A phenylalanine on one of the target's strands lies in the middle of this binding site, with a leucine, an isoleucine and a methionine nearby and a tyrosine-bearing helix to one side. The target is a helix-turn-helix domain-containing protein from Bacillota, possibly just one domain of it, and the binder is a 90-residue minibinder. Nothing here is measured: every structure and every effect on binding is a computed prediction.

Target sequence: MNKDYMYFYTKVSGANISPTARSVYRALLQYANRKTWSCFPSVNTLSRDTGLSSRTIRRSLQVLEKEELILRIHRTRENNGNTSNMYFLN

Starting binder: MSKEEIKEFNRGVIKASAGNLAMIIKILNESSPKELSKKNRRKLIRLAKKVIKRIRKSYGKVLDDEEVSDKKLKKLLKKELKKAFKELEQ

A model of the two together, with the target as the first chain:
């Protein structure tokens, strides 16, 4: 197991958040680039992988953001103009 | 955890955090105002500050130095960020 990964895993395990929000963080961690610890899975992707509804995913992301466990930013790609959410694990 | 295990854990934290910070810097340098709003730039800068604090704390653990100075941190971080940027090329 990667020592870098253990930092984030340990941090979320100790956080005072619901099991639902914790599972969403762990899903983000699975998608995270192992060099940057950032990712951009869609809500639909997170919903599929966790078995949680899209509404629950969005609520969980708000909780994670409020608790400063993630940073969410919006980016528009220059080459095709698409806007996406990018997440940094903190 | 043994003393060596604590140091190895913190070397992992430093590596992960440097990769995180390198990506933040890349986005801030490479994104036009159309691609990344002023609000999202402020969020990234705030995260970068938190990540730098985390790196200082972890260097304290690795070096057995309770108070890593700004000068020492700048030198150590410059070296670690160079590695992180090199890894982003891959």
């Amino acid at each position: 197991m990667n020592k870098d990964y253990m930092y984030f895993y340990t941090k979320v395990s100790g956080a005072n958040i619901s099991p639902t929000a914790r599972s969403v963080y762990r899903a983000l961690l699975q998608y995270a680039n192992r060099k940057t610890w950032s990712c951009f899975p869609s809500v639909n992707t997170l919903s599929r992988d966790t078995g949680l509804s899209s509404r629950t995913i969005r609520r969980s992301l708000q909780v994670l953001e409020k608790e400063e466990l993630i940073l969410r930013i919006h980016r528009t790609r220059e080459n095709n103009g698409n806007t996406s959410n990018m997440y940094f694990l903190n | 955890m043994s003393k060596e295990e604590i140091k190895e854990f913190n070397r992992g934290v430093i590596k992960a955090s440097a990769g995180n910070l390198a990506m933040i810097i890349k986005i801030l340098n490479e994104s036009s105002p159309k691609e990344l709003s002023k609000k999202n730039r402020r969020k990234l800068i705030r995260l970068a500050k938190k990540v730098i604090k985390r790196i200082r704390k972890s260097y304290g653990k690795v070096l057995d130095d309770e108070e890593v100075s700004d000068k020492k941190l700048k030198k150590l971080l410059k070296k670690e960020l160079k590695k992180a940027f090199k890894e982003l090329e891959q």

The binder's first helix lies across target Tyr7, Trp37 and that central phenylalanine, Phe88. Its second helix covers target Leu71 and Ile73, and its third reaches the loop at target Lys35. Each candidate makes its substitutions in the running best, initially the starting binder.

Briefly, what does Ala16→Leu do to predicted binding? Very little. In the first helix, binder Ala16 rests against target Asp4, Phe8 and Trp37. Leucine keeps these neighbors and also reaches target Tyr7, while binder Lys15 loses touch with Asp4. There seems to be room for a larger hydrophobic group but no net reward, and alanine stays.

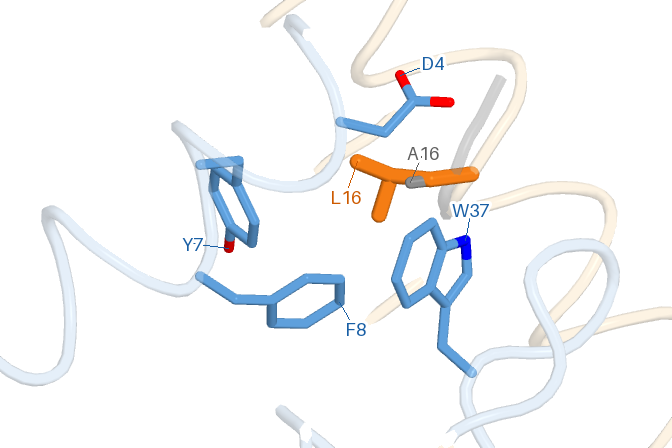
Ala16→Leu beside target Asp4, Tyr7, Phe8 and Trp37, with the old side chain gray, the new one orange and the target's residues blue. Dashes in these pictures mark polar contacts in a single prediction; the text counts only contacts that most of the models share.

A quick check on Gly12→His with Asn20→Trp: gain, loss, or wash? A large predicted loss. Binder Gly12 only grazes target Lys3 and Asp4, while binder Asn20 hydrogen-bonds to the backbone of target Thr36. With both replaced, the binder cannot be placed with confidence. Bulky rings probably crowd the first helix where it runs close to the target, though either substitution could be responsible.

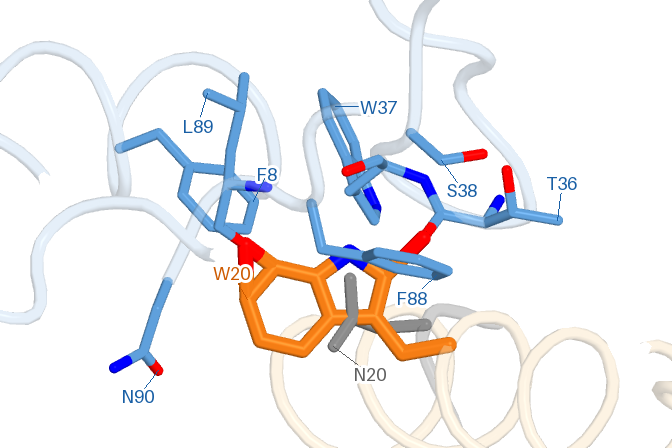
Asn20→Trp among target residues including Thr36, Trp37 and Phe88.

What is the expected affinity change for Leu47→Arg? None to speak of. In the second helix, binder Leu47 lies against target Leu71, Phe88 and Asn90. Arginine gives up Phe88 and hydrogen-bonds to Asn90, while binder Arg54 loses its own bond to that residue and binder Lys43 picks up target Ile73. These exchanges plausibly cancel, and the running best is unchanged.

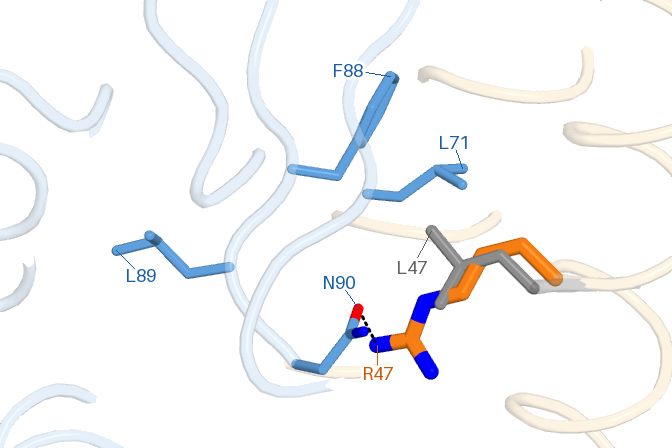
Leu47→Arg with target Leu71, Phe88, Leu89 and Asn90.

In short, how does Asn40→Asp affect modelled binding? It improves it. Like asparagine, aspartate at this second-helix position touches target Ile73 and hydrogen-bonds to the backbone of target His74. Binder Ile27 and Leu36 now meet Ile73 as well. A carboxylate may accept the backbone hydrogen bond more strongly than an amide and settle this region against the strand. Asp40 is carried forward.

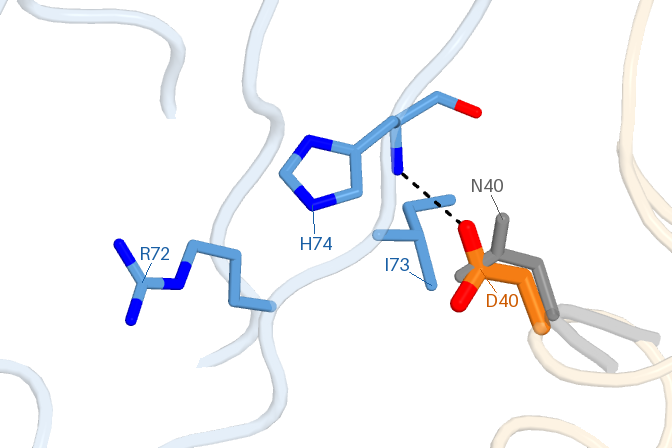
Asn40→Asp alongside target Arg72, Ile73 and His74.

Is Ile24→Val with Ile27→Asn a gain, a loss, or a wash? The prediction is a heavy loss. Both binder isoleucines cover target Phe88, and Ile27 also meets target Ile73 and Met86. The candidate has no reliable bound arrangement. Shortening one side chain and making the other polar likely strips cover from this hydrophobic patch, although their shares cannot be separated.

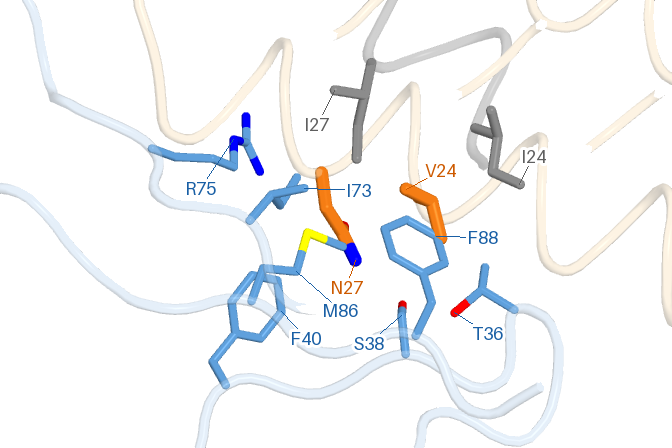
Ile24→Val and Ile27→Asn, laid onto the earlier design's pose, near target Ile73, Met86 and Phe88.

How is affinity expected to change with Leu47→Phe and Leu88→Met? It increases. Binder Phe47 keeps leucine's partners, target Leu71, Phe88 and Asn90, and offers them a broader, aromatic face. In the third helix, binder Met88 settles against target Thr36, which leucine only brushes, while binder Ile27 slips away from target Ile73. Closer packing at either substituted site could explain the gain, and both substitutions join the running best.

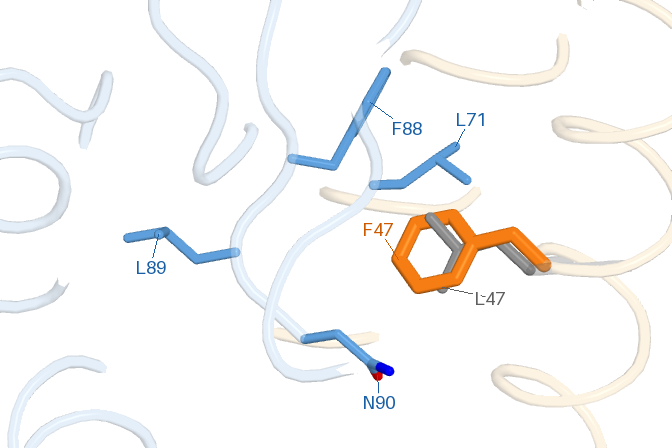
Leu47→Phe with target Leu71, Phe88, Leu89 and Asn90.

Briefly, what do Ile27→Trp and Lys43→Val do to predicted binding? They impair it badly. Binder Trp27 keeps target Met86 and reaches Ile73 and Arg75, but leaves Phe88. Binder Val43 touches target Leu71 and Ile73, but cannot reproduce lysine's salt bridge to target Glu65 or its hydrogen bond to the Arg72 backbone. Binder Asp40 also loses its bond to target His74. The new packing seems a poor trade for these polar links and the cover on Phe88.

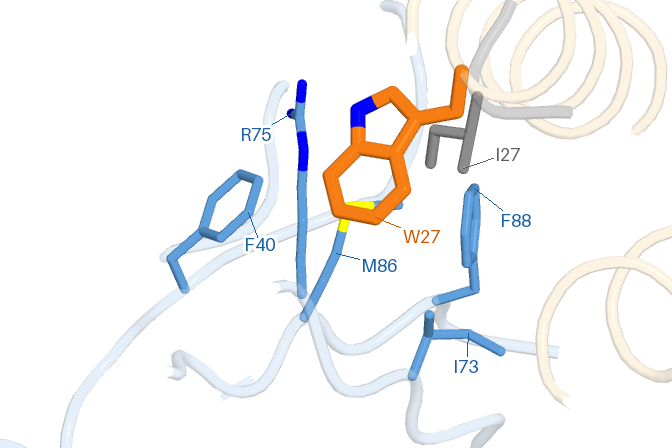
Ile27→Trp among target Phe40, Ile73, Arg75, Met86 and Phe88.

A quick check on Leu44→Asp with Phe47→Ser: gain, loss, or wash? A steep loss in computed binding. Between them, binder Leu44 and Phe47 cover target Leu71, Ile73 and Phe88, and without them no trustworthy placement emerges. A carboxylate is costly to bury against hydrocarbon, and serine fills little of a ring's space, so both may contribute.

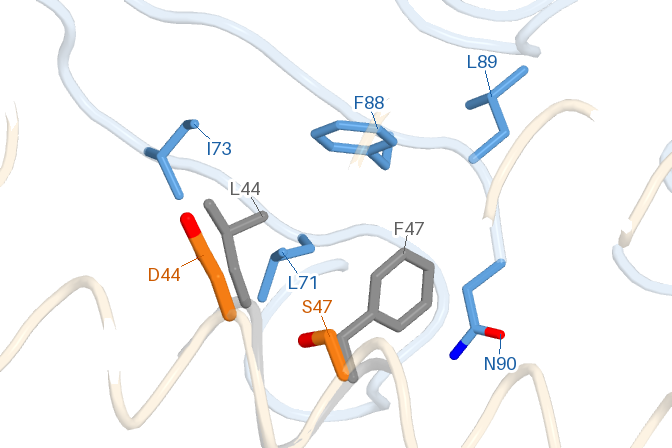
Leu44→Asp and Phe47→Ser, superimposed on the earlier design's pose, by target Leu71, Ile73 and Phe88.

What affinity change is expected for Asp40→Leu? A large decrease. Leucine touches target Ile73 and His74, but its side chain cannot make aspartate's hydrogen bond to the His74 backbone. Binder Leu44 also loses target Leu71 and Phe88. Since asparagine and aspartate both make that bond and both fare better, it probably helps hold the second helix in position.

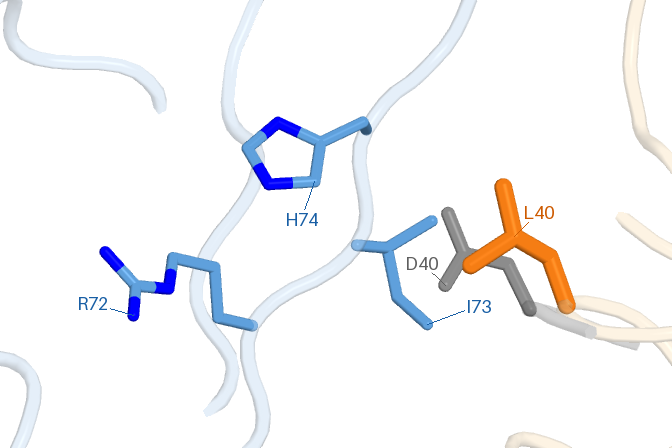
Asp40→Leu alongside target Arg72, Ile73 and His74.

In short, how does Lys50→Asn affect modelled binding? Hardly at all. Binder Lys50, in the second helix, forms a salt bridge with Glu68 in a target loop, whereas the shorter, neutral asparagine finds no lasting partner. Salt bridges open to water often contribute little, which may be the case here. The running best keeps lysine.

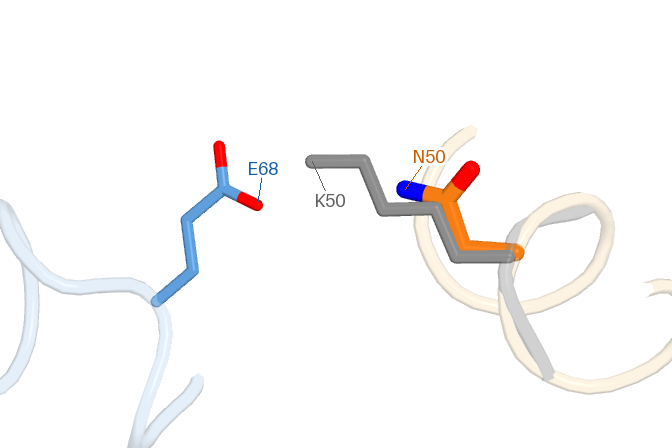
Lys50→Asn with target Glu68.

Is Gly19→Leu a gain, a loss, or a wash? A large loss is predicted. Binder Gly19, in the first helix, skims target Lys35 and Thr36. With leucine there, the binder's position on the target becomes uncertain. Glycine's light contact may conceal a tight fit, in which the lack of a side chain lets the helix approach the loop.

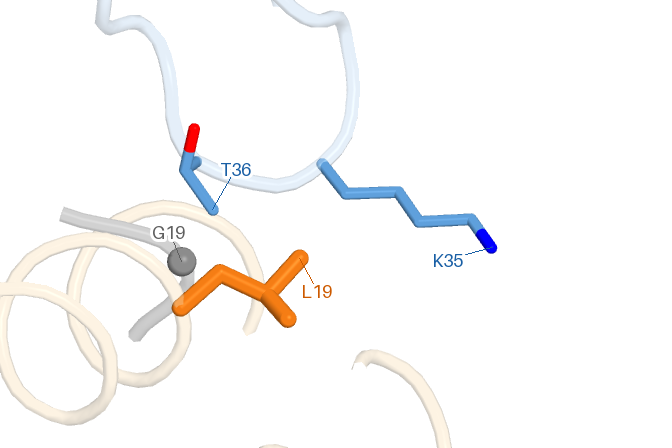
Gly19→Leu next to target Lys35 and Thr36.

What is the expected affinity change for Gly19→Asp? A sharp decrease. Unlike glycine, aspartate presses against target Lys35 and Trp37 and hydrogen-bonds to Trp37, but it also brings negative charge close to target Asp4. Repulsion may play a part, yet neutral leucine fares badly too, so limited room is the simpler shared explanation. Gly19 stays.

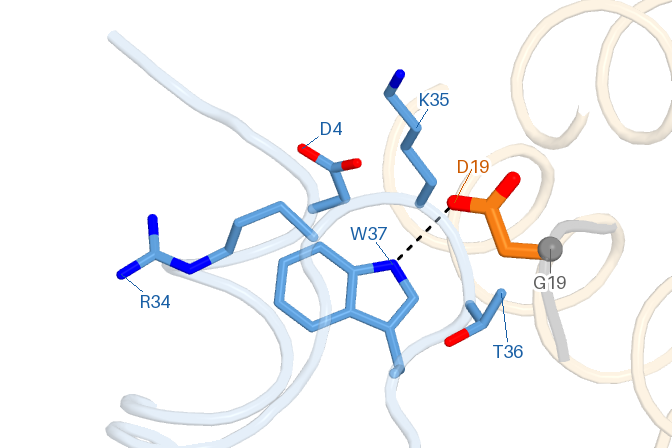
Gly19→Asp amid target Asp4, Arg34, Lys35, Thr36 and Trp37.

Briefly, what does Lys57→Glu do to predicted binding? Essentially nothing. Neither lysine nor glutamate at this second-helix position holds a contact with the target, so the charge reversal is presumably too remote to matter. It is not carried forward.

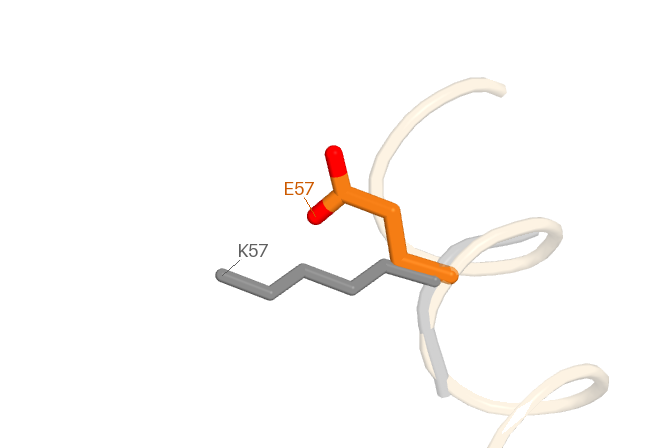
Lys57→Glu, with no target residue close enough to be drawn.

A quick check on Asn20→Ser: gain, loss, or wash? A predicted gain. Serine preserves the hydrogen bond to the backbone of target Thr36 and adds contact with target Phe88, although binder Leu44 loses touch with that ring. A smaller polar group may let the first helix sit closer, a reading that also fits the poor showing of the candidate with tryptophan here. Ser20 enters the running best.

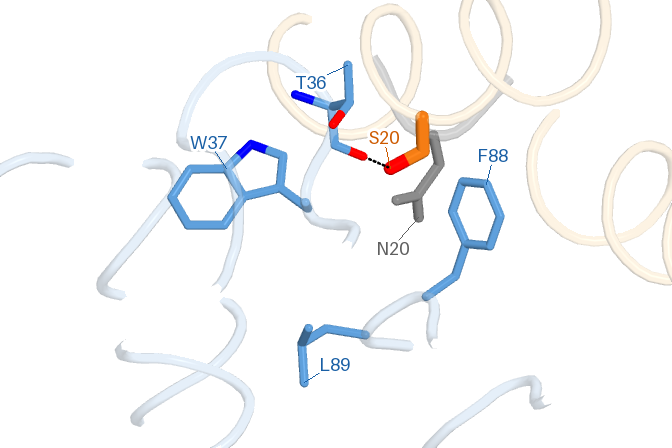
Asn20→Ser near target Thr36, Trp37, Phe88 and Leu89.

How is affinity expected to change with Phe9→Leu and Phe47→Ile? It falls a long way. Binder Phe9 leans on target Tyr7, whereas leucine makes no consistent contact. Binder Ile47 retains target Leu71 but loses Phe88 and Asn90, and binder Glu8 no longer lies against target Lys3. The rings appear to supply reach that these aliphatic replacements lack, though neither substitution is tested alone.

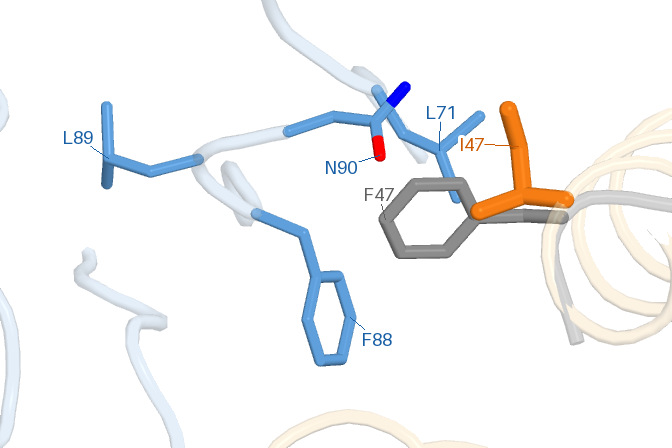
Phe47→Ile with target Leu71, Phe88, Leu89 and Asn90.

In short, how does Lys50→Arg affect modelled binding? It makes no real difference. Arginine keeps the positive charge but only brushes target Glu68 and Asn90, so lysine's salt bridge disappears. Together with the asparagine result, this suggests that the bridge is dispensable. Lys50 remains in the running best.

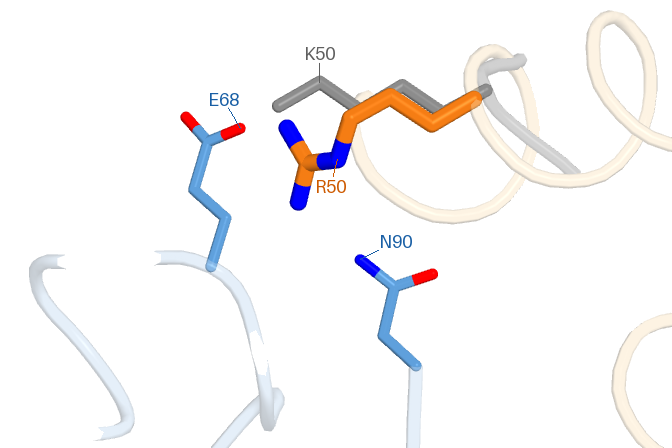
Lys50→Arg near target Glu68 and Asn90.

Is Val13→Leu with Arg54→Leu a gain, a loss, or a wash? A loss in predicted binding. Binder Leu13 touches target Tyr7, as valine does. Binder Arg54 lies against Tyr7 and hydrogen-bonds to it and to target Asn90, and leucine does none of this. Binder Glu8 and Ala16 also lose packing against target Lys3 and Phe8, respectively. These losses may outweigh any relief from removing a positive charge near target Lys11.

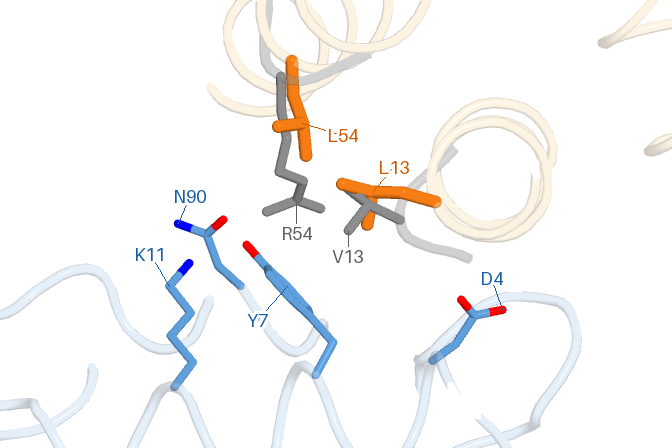
Val13→Leu and Arg54→Leu with target Asp4, Tyr7, Lys11 and Asn90.

What affinity change is expected for Val13→Tyr? A decrease. The new ring in the first helix still meets target Tyr7, but binder Arg54 loses both its packing and its hydrogen bond there. A bulky residue at position 13 may displace the arginine. Both candidates that enlarge Val13 also lose the link from Arg54 to Tyr7, so the cost of size alone stays unclear.

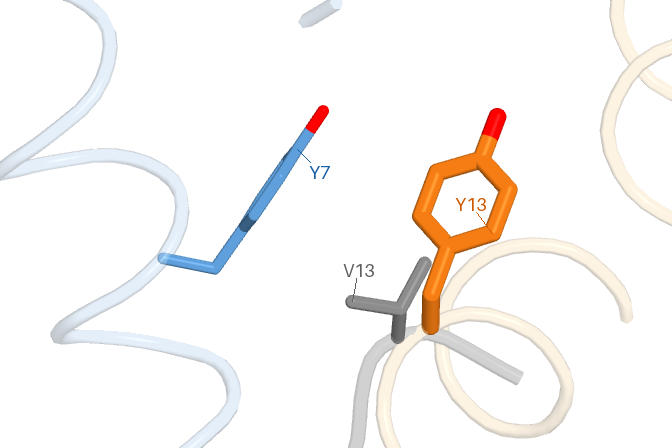
Val13→Tyr beside target Tyr7.

Briefly, what do Met23→Glu and Glu89→Ser do to predicted binding? They leave it about the same. Binder Glu23 keeps methionine's contacts with target Thr36, Met86 and Phe88, perhaps by packing its methylene groups while the charge points toward water. Binder position 89, in the third helix, has no regular target partner before or after. Neither substitution is kept.

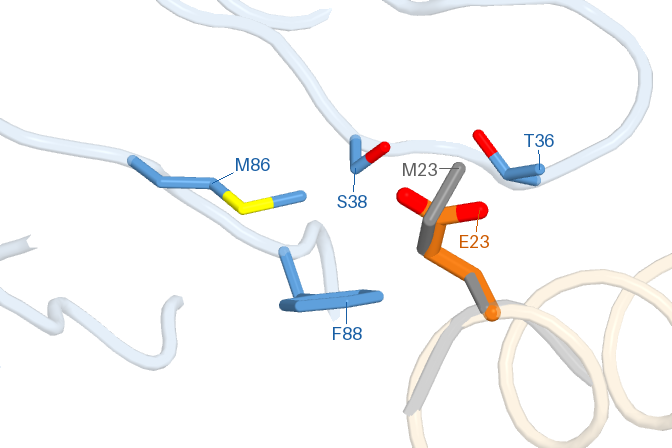
Met23→Glu among target Thr36, Ser38, Met86 and Phe88.

The best design overall combines Asn20→Ser, Asn40→Asp, Leu47→Phe and Leu88→Met. It is predicted to bind far better than the starting binder, and its interface is modelled with confidence.

Final binder: MSKEEIKEFNRGVIKASAGSLAMIIKILNESSPKELSKKDRRKLIRFAKKVIKRIRKSYGKVLDDEEVSDKKLKKLLKKELKKAFKEMEQ

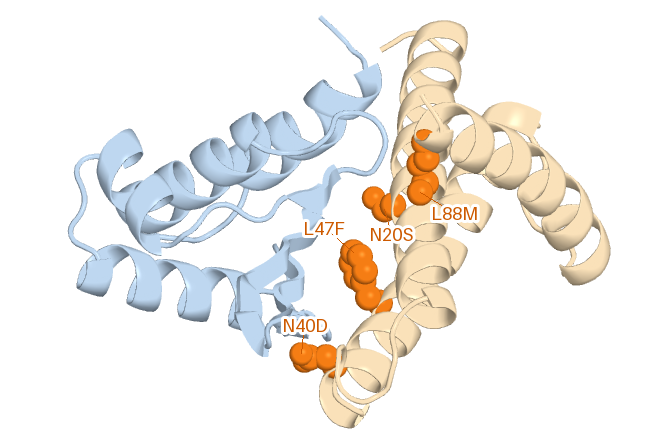
The whole final complex, with the target pale blue, the binder pale orange and the side chains that differ from the start shown as orange spheres.

Against this target, the predictions favor hydrophobic cover over its Leu71, Ile73, Met86 and Phe88, supplied by binder Ile24, Ile27, Leu44 and Phe47, with either methionine or glutamate at position 23. Phe47 shares its credit with binder Met88, which rests on target Thr36. Around that patch they favor short polar side chains that hydrogen-bond to the target's backbone: Ser20 to Thr36 and Asp40 to His74. At target Tyr7 they favor keeping the binder's aromatic Phe9, compact Val13 and long, hydrogen-bonding Arg54. Binder Lys43 also looks worth keeping for its links to target Glu65 and Arg72, although the evidence for it, as for Phe9, Ile24, Ile27, Leu44 and Arg54, comes from paired substitutions.

The predictions are indifferent to the substitutions tried at binder positions 16, 50 and 57. They favor leaving Gly19 without a side chain, and avoiding bulky rings where the first helix runs close to the target, a hydrophobic replacement for Asp40, and combinations that shrink the hydrophobic cover or turn it polar.